The target is a Mor transcription activator domain-containing protein from Idiomarina, and the sequence used here may be just one domain of it. The binding site spans helices, strands and loops, with aromatic and aliphatic side chains exposed alongside charged ones.

Target sequence: MAIVTNSVWERELIAIVGEAGLLKLEDAWGGTYIHIHVTPQPELVEVIGQGAAQALTDEYGSFDIYIPTKLKRMKRNIAIRRDGKNTGVTLEALAAKYRLSTRRIKDILRETYDYNT

The starting design is a 75-residue minibinder that meets this site with two helices joined by a loop.

Starting sequence: SAAEILSLYKSVRRLFMELARTADERERAEDAEDAEDGGAAEASSDDLELLERLLRIIRELRRLYRAEVRRERSQ

Predicted structure:
């Protein structure tokens, strides 16, 4: 199932490199700027593959772009919600597993309910 | 001129990227324990609309820049 995002930059990146490509960018450079050269660079090709690297280069060559961290958080939150449906799972268990506060876990569980209604 | 178009294009790109980074950082801060502040601003549809419009402007400026460069080189 594709992740639905209402963020403008993430949607643009997904359209260029795909959801899997954006997750790989986030793993490698999330939270930083990277420079996109006028030709696909080896380290970019290694991370997202030749096709996605070419597409990103075509759109943003000679330009610094910010690599977001949102898709990883959205996938994490989906996993939290899935785990939270299991009988007997406590907020404290989820907080320990995902290294978040119990308040944040509760907020995430409530937040994703709104998405599903 | 191509130079003037390029200057504006670079400025709008920089602004867009800084706004995108700022939005991402605010969302990331929500993971902080007890990060609530009584006056925290809500993200709004106006912010998303601004980013949408800036991205469209970036695409248009890039198109105009490429066309102007071609025109100047053929003279």
């Amino acid at each position: 199932m594709a992740i639905v995002t209402n963020s403008v930059w993430e949607r643009e990146l997904i359209a260029i490199v795909g959801e899997a490509g954006l997750l790989k960018l986030e793993d490698a450079w999330g939270g930083t700027y990277i420079h996109i050269h006028v030709t696909p660079q080896p380290e970019l090709v290694e991370v997202i593959g030749q096709g996605a690297a070419q597409a990103l280069t075509d759109e943003y060559g000679s330009f610094d772009i910010y690599i977001p961290t949102k898709l990883k958080r959205m996938k994490r939150n989906i996993a939290i919600r899935r785990d939270g449906k299991n009988t007997g799972v406590t907020l404290e268990a989820l907080a320990a597993k995902y290294r978040l506060s119990t308040r944040r876990i509760k907020d995430i569980l409530r937040e994703t309910y709104d998405y599903n209604t | 001129s191509a130079a003037e178009i390029l200057s504006l294009y670079k400025s709008v790109r920089r602004l867009f990227m800084e706004l995108a980074r700022t939005a991402d950082e605010r969302e990331r801060a929500e993971d902080a324990e007890d990060a609530e502040d009584g006056g925290a601003a809500e993200a709004s549809s106006d912010d998303l609309e601004l980013l949408e419009r800036l991205l469209r402007i970036i695409r248009e400026l890039r198109r105009l820049y490429r066309a102007e460069v071609r025109r100047e080189r053929s003279q």

Every structure here is computed, and each change in binding reflects a prediction model's assessment of the interface, not a measurement. Each mutant is compared with the parent sequence, meaning the best design so far, and all swaps are in the binder.

The first mutant, A35Y+L55V, leaves predicted binding about the same. In the binder's second helix, Leu55 rests against the target's Val8 and Glu12, whereas the shorter valine reaches only Val8. Loop position 35 grazes the target's Arg103 as either alanine or tyrosine, so the added ring finds little to do. The starting design remains the parent sequence.

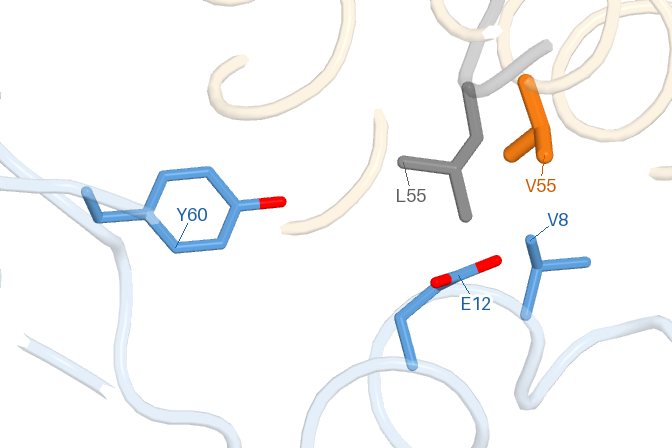
L55V beside the target's Val8, Glu12 and Tyr60, with the old side chain gray, the new one orange and target residues blue. Here and below, any dashes link polar atoms that lie close in one sampled model; the text counts only contacts that most of the models share.

R13E+R28D also makes no clear difference to the model. Both swaps lie in the first helix. Binder Arg28 touches the target's Thr69 but sits near the like charge of Arg73, and aspartate turns that encounter into a salt bridge. Glutamate at 13, meanwhile, gives up arginine's packing on the target's Phe63. The effects may cancel, and neither swap is kept.

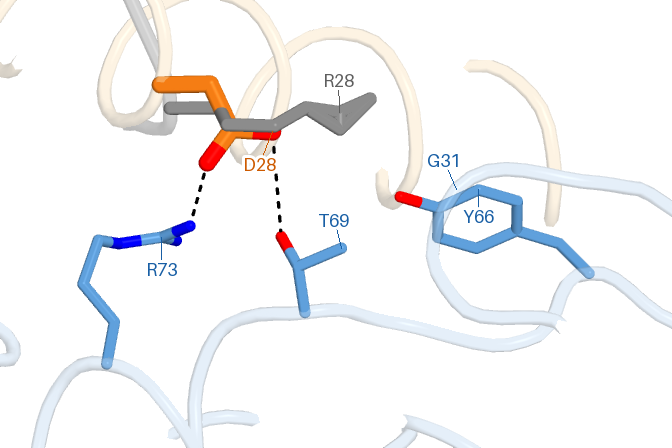
R28D with the target's Gly31, Tyr66, Thr69 and Arg73.

With R28H+D34F, the modelled interface deteriorates sharply. Histidine at 28 only brushes the target's Thr69 and Arg73, and the binder's Glu30 loses its salt bridge to target Arg104. Phenylalanine replaces a loop aspartate that had no steady contact, and it scarcely reaches the target's Arg103. These modest changes do not fully explain so large a loss.

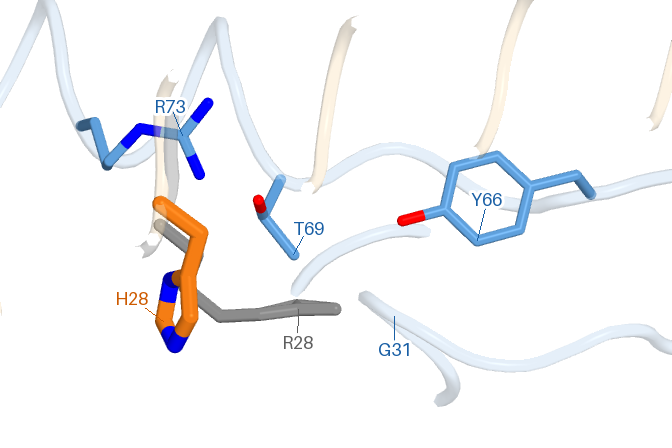
R28H with the target's Gly31, Tyr66, Thr69 and Arg73.

M17F+E27R is expected to be a much weaker binder. Met17, in the binder's first helix, nestles among the target's Trp9, Tyr33, Ile65 and Tyr66. Phenylalanine touches the same residues, but a backbone hydrogen bond with Tyr33 disappears, as does binder Ala20's contact with Trp9. Farther along, arginine at 27 replaces glutamate's salt bridges to the target's Lys70 and Arg73 with a like charge beside Lys70. Either a rigid ring or electrostatic repulsion could be responsible.

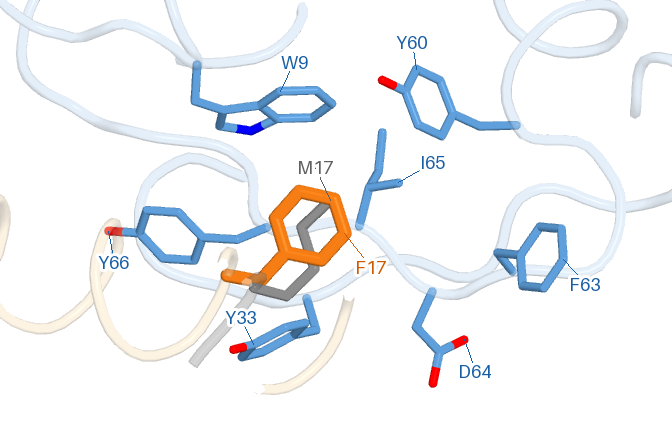
M17F among the target's Trp9, Tyr33, Tyr60, Phe63, Asp64, Ile65 and Tyr66.

D31T+D34A gives a predicted loss. Near the end of the first helix, binder Asp31 forms salt bridges with the target's Arg76 and Arg104 and leans on Leu100. Neutral threonine keeps only glancing contacts, and binder Glu30 also parts from Arg104. Since position 34 has no steady contact before or after, the missing charge at 31 is the likelier cause.

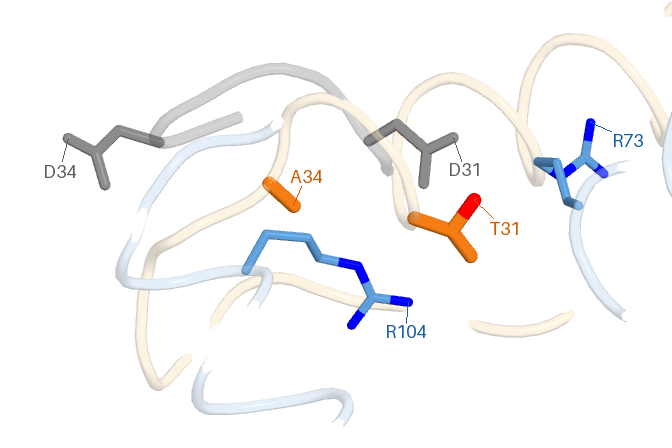
D31T+D34A near the target's Arg73 and Arg104, with the old binder overlaid on the new pose.

E33W+L48A is about as likely to bind as the parent sequence, by the model. The loop tryptophan, like the glutamate it replaces, hardly reaches the target's Ser101. In the second helix, Leu48 only skims the target's Asn6, Ser7 and Val8, while alanine settles against Asn6. Leucine's bulk seems to contribute little here.

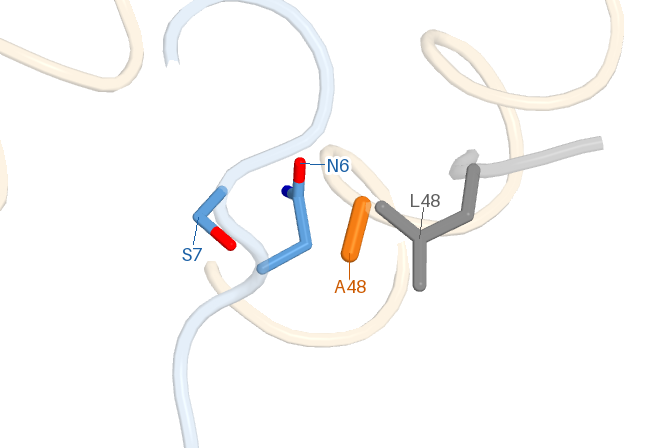
L48A with the target's Asn6 and Ser7.

R28A+E33M is expected to be a weaker binder. Alanine removes the like charge near the target's Arg73, but it forms no salt bridge, and both position 28 and binder Asp24 lose their packing on target Thr69. Methionine at 33 has no steady contact. Removing a possible repulsion is apparently not enough in this pairing.

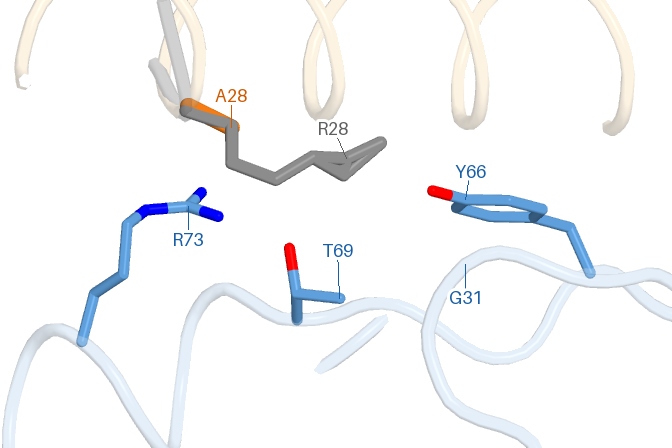
R28A with the target's Gly31, Tyr66, Thr69 and Arg73.

For M17A+D31S the predicted loss is large. The model cannot place this binder with confidence, so no new contacts can be described. Alanine removes most of the side chain that lay among the target's aromatic rings, and serine removes the charge that paired with its Arg76 and Arg104. Weakening two separate anchors at once is a plausible explanation.

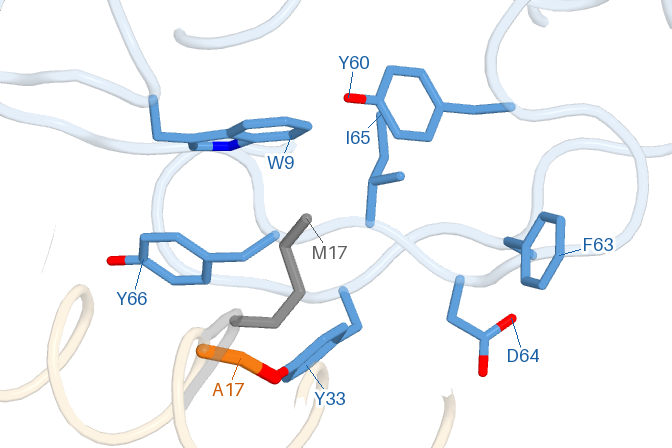
M17A with the target's Trp9, Tyr33, Tyr60, Phe63, Asp64, Ile65 and Tyr66.

R28I+E36D is less likely to bind, by the model. Isoleucine makes only faint contact with the target's Thr69 and Arg73, and the bridge from binder Glu30 to target Arg104 is lost. Loop position 36 stays at the fringe of the target's Arg103. Histidine, alanine and isoleucine at 28 have all accompanied losses, suggesting that this position suits a charged side chain, though each came with a second swap.

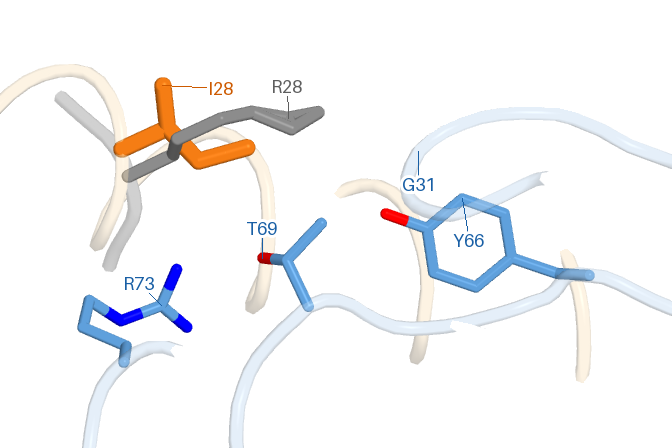
R28I with the target's Gly31, Tyr66, Thr69 and Arg73.

M17W+E27D brings a steep predicted loss. Aspartate at 27 preserves the salt bridges to the target's Lys70 and Arg73. Tryptophan at 17 still lies against the target's Trp9, Ile65 and Tyr66, but loses both the packing and the backbone hydrogen bond with Tyr33. Suspicion therefore falls mainly on position 17, where flexible methionine may fit a space that rings fit poorly and alanine leaves empty.

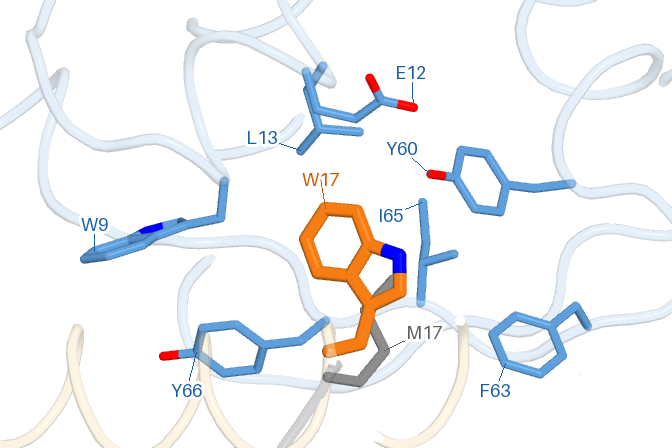
M17W among the target's Trp9, Glu12, Leu13, Tyr60, Phe63, Ile65 and Tyr66.

R21Q+L48E yields a predicted gain. In the first helix, glutamine keeps Arg21's packing on the target's Tyr33 and Tyr66 and adds a hydrogen bond to Tyr33. In the second, glutamate replaces leucine's loose contact with packing on the target's Ser7 and a hydrogen bond to the backbone of Val8. Binder Glu30 also gains a backbone hydrogen bond with target Arg103. Both new side chains find polar partners, so either may help, and this mutant becomes the parent sequence.

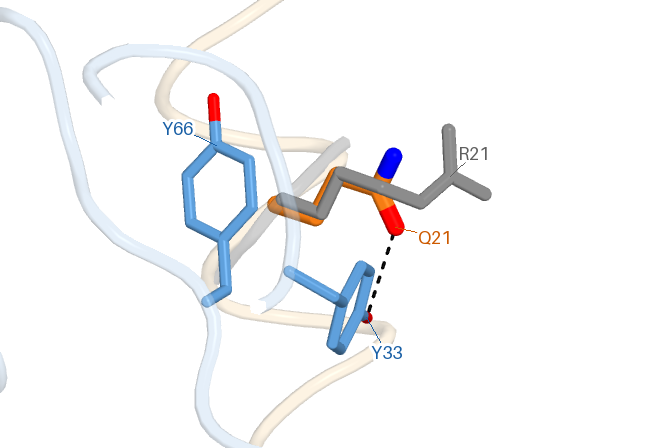
R21Q with the target's Tyr33 and Tyr66.

On this background, the modelled interface deteriorates with E25Y+E33A. Binder Glu25, in the first helix, and Glu33, in the loop, have only marginal contacts, and their replacements have no steady ones. However, binder Glu30 and Ala32 lose backbone hydrogen bonds with the target's Arg103. The effect may be indirect, through the positioning of the loop.

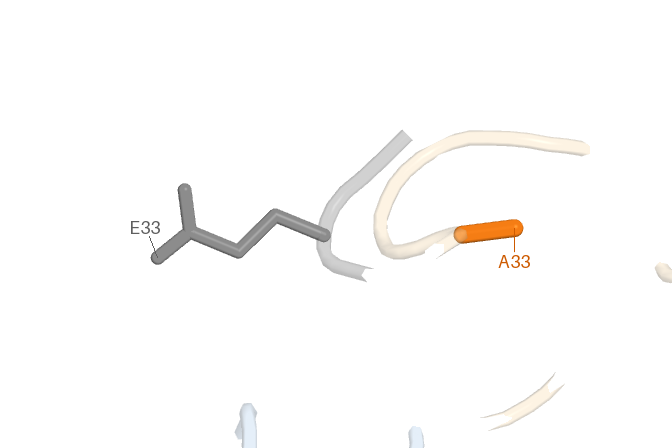
E33A, with the old binder overlaid on the new pose and no target residue near enough to draw.

E52Q+R59H produces no appreciable predicted change. In the second helix, glutamine at 52 exchanges a salt bridge with the target's Arg11 for packing on Val8. Histidine at 59 replaces a salt bridge to the target's Glu12 with a hydrogen bond. These charge pairs seem replaceable, and the parent sequence stands.

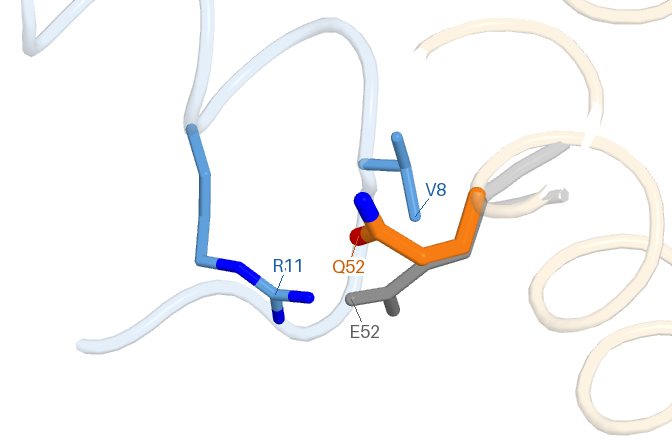
E52Q with the target's Val8 and Arg11.

R13I+D34S is expected to be a stronger binder. In the parent sequence, binder Arg13 lies against the target's Tyr60 and Phe63. Isoleucine contacts Phe63 alone, offering the ring a compact, nonpolar surface, while serine at 34 has no steady contact. Elsewhere, binder Met17 gains packing on target Tyr66, Asp31 shifts from target Leu100 to Arg73, and Glu30 lets go of target Arg103 and Arg104. A better hydrophobic match at 13 is plausible, though an effect of the loop cannot be excluded. Both swaps enter the parent sequence.

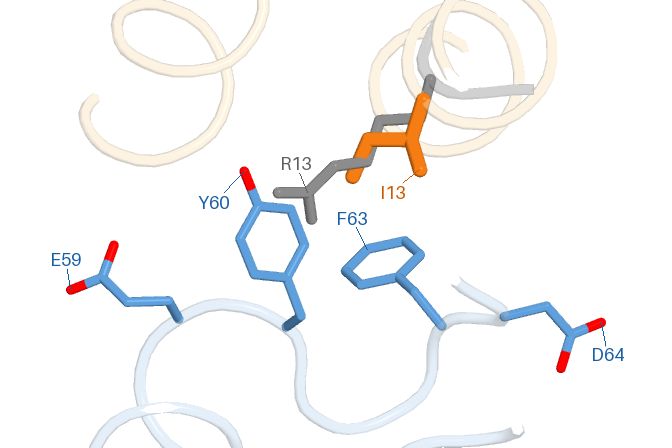
R13I with the target's Glu59, Tyr60, Phe63 and Asp64.

The modelled interface holds level with Y9L+K10A. Both first-helix positions touch the target's Phe63 before and after the swaps, and binder Leu6 joins them. Nonpolar contact with this ring seems to matter more than the exact side chains supplying it. The swaps are not retained.

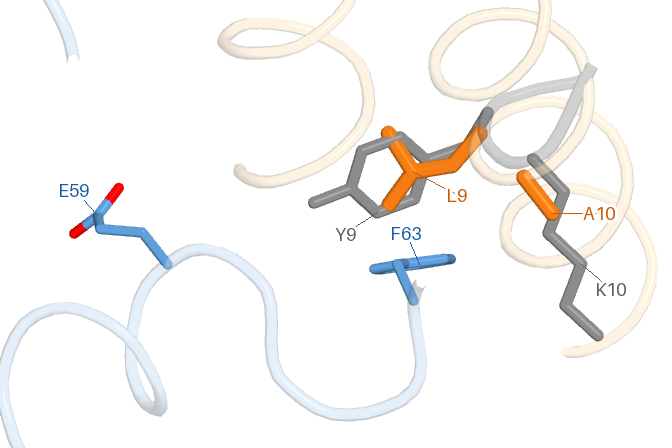
Y9L+K10A with the target's Glu59 and Phe63.

E18Y+E52K shows neither a predicted gain nor a loss. First-helix position 18 only grazes the target's Tyr33 as either residue. Lysine at 52 abandons the salt bridge to the target's Arg11 and barely reaches Val8. Together with the earlier glutamine, this tolerated charge reversal suggests that the bridge is dispensable.

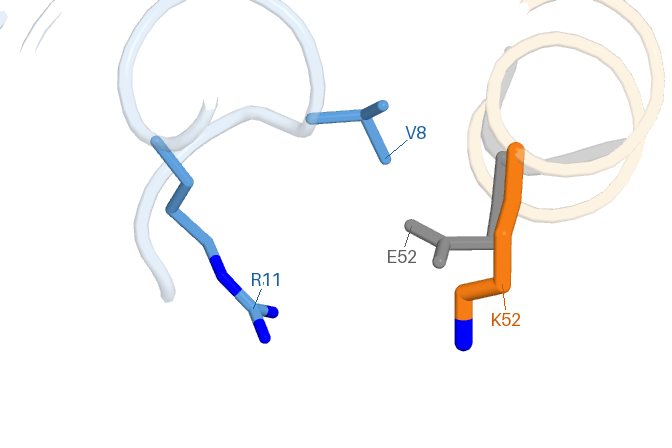
E52K with the target's Val8 and Arg11.

By the model, Y9D+D31E is less likely to bind. Glutamate at 31 keeps the salt bridges to the target's Arg76 and Arg104 and adds one to Arg73. Aspartate at 9, however, largely loses tyrosine's contact with target Phe63, and binder Arg66 loses a hydrogen bond to the backbone of target Asp58. Because leucine was tolerated at 9, a short, charged group beside the ring is the more likely problem.

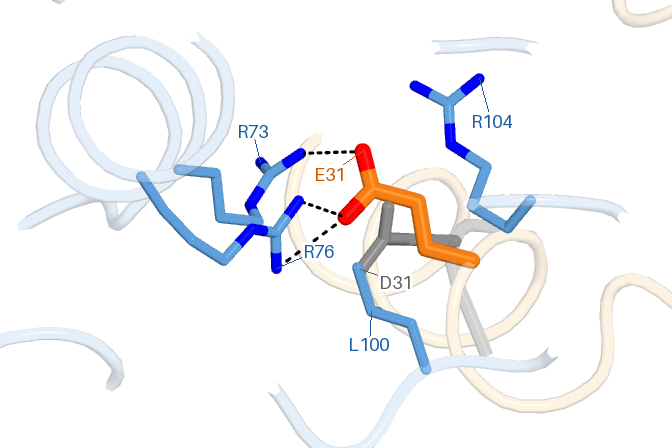
D31E with the target's Arg73, Arg76, Leu100 and Arg104.

K10A+E36T leaves the predicted binding essentially unchanged. Alanine at 10 again maintains contact with the target's Phe63, and threonine at 36 stays as peripheral to target Arg103 as glutamate was. Binder Ala35 loses its backbone hydrogen bond with Arg103 at no evident cost. Neither swap is carried forward.

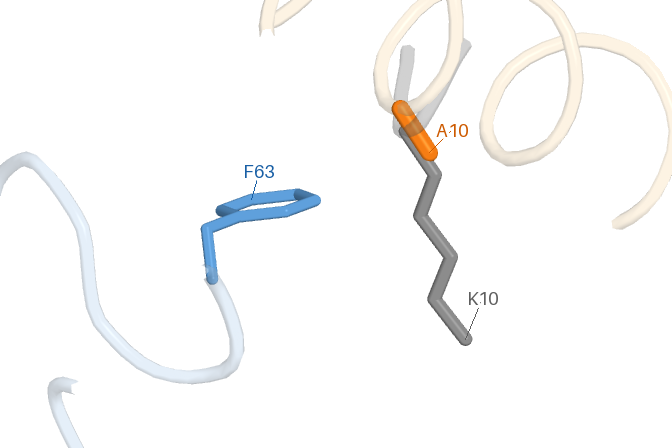
K10A with the target's Phe63.

The best design overall is therefore the starting sequence with R13I+R21Q+D34S+L48E. Its interface is modelled with confidence, and it is expected to be a much stronger binder than the starting design.

Final sequence: SAAEILSLYKSVIRLFMELAQTADERERAEDAESAEDGGAAEASSDDEELLERLLRIIRELRRLYRAEVRRERSQ

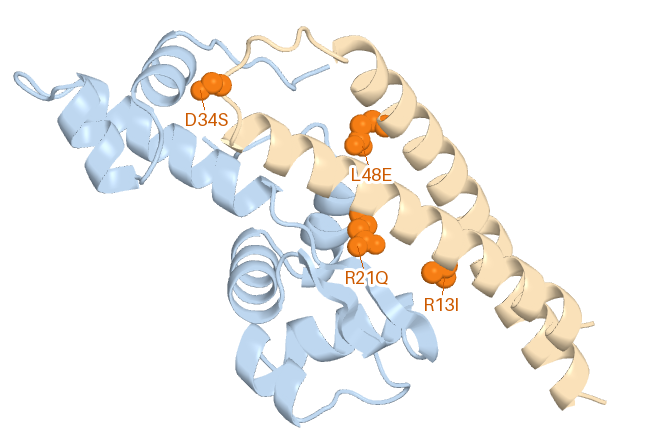
The whole final complex, with the target pale blue, the binder pale orange and side chains that differ from the start shown as orange spheres.

Because the swaps came in pairs, preferences at single positions remain inferences. The predictions favor a first helix that covers the target's aromatic residues: methionine at binder position 17 among Trp9, Tyr33, Ile65 and Tyr66, isoleucine at 13 and tyrosine or leucine at 9 against Phe63, and glutamine at 21 to hydrogen bond with Tyr33. Farther along, they favor acidic side chains at binder positions 27 and 31, facing the target's Lys70, Arg73, Arg76 and Arg104. Binder Asp24, never swapped, links these regions through target Tyr66, Thr69 and Arg73. On the second helix, glutamate at 48 suits the backbone of the target's Val8, while positions 52, 55 and 59 tolerate some change.

The predictions argue against rings or alanine at binder position 17, aspartate at 9, a positive charge at 27, and neutral replacements at 28 or 31. Large aromatic residues in the loop bring no predicted benefit.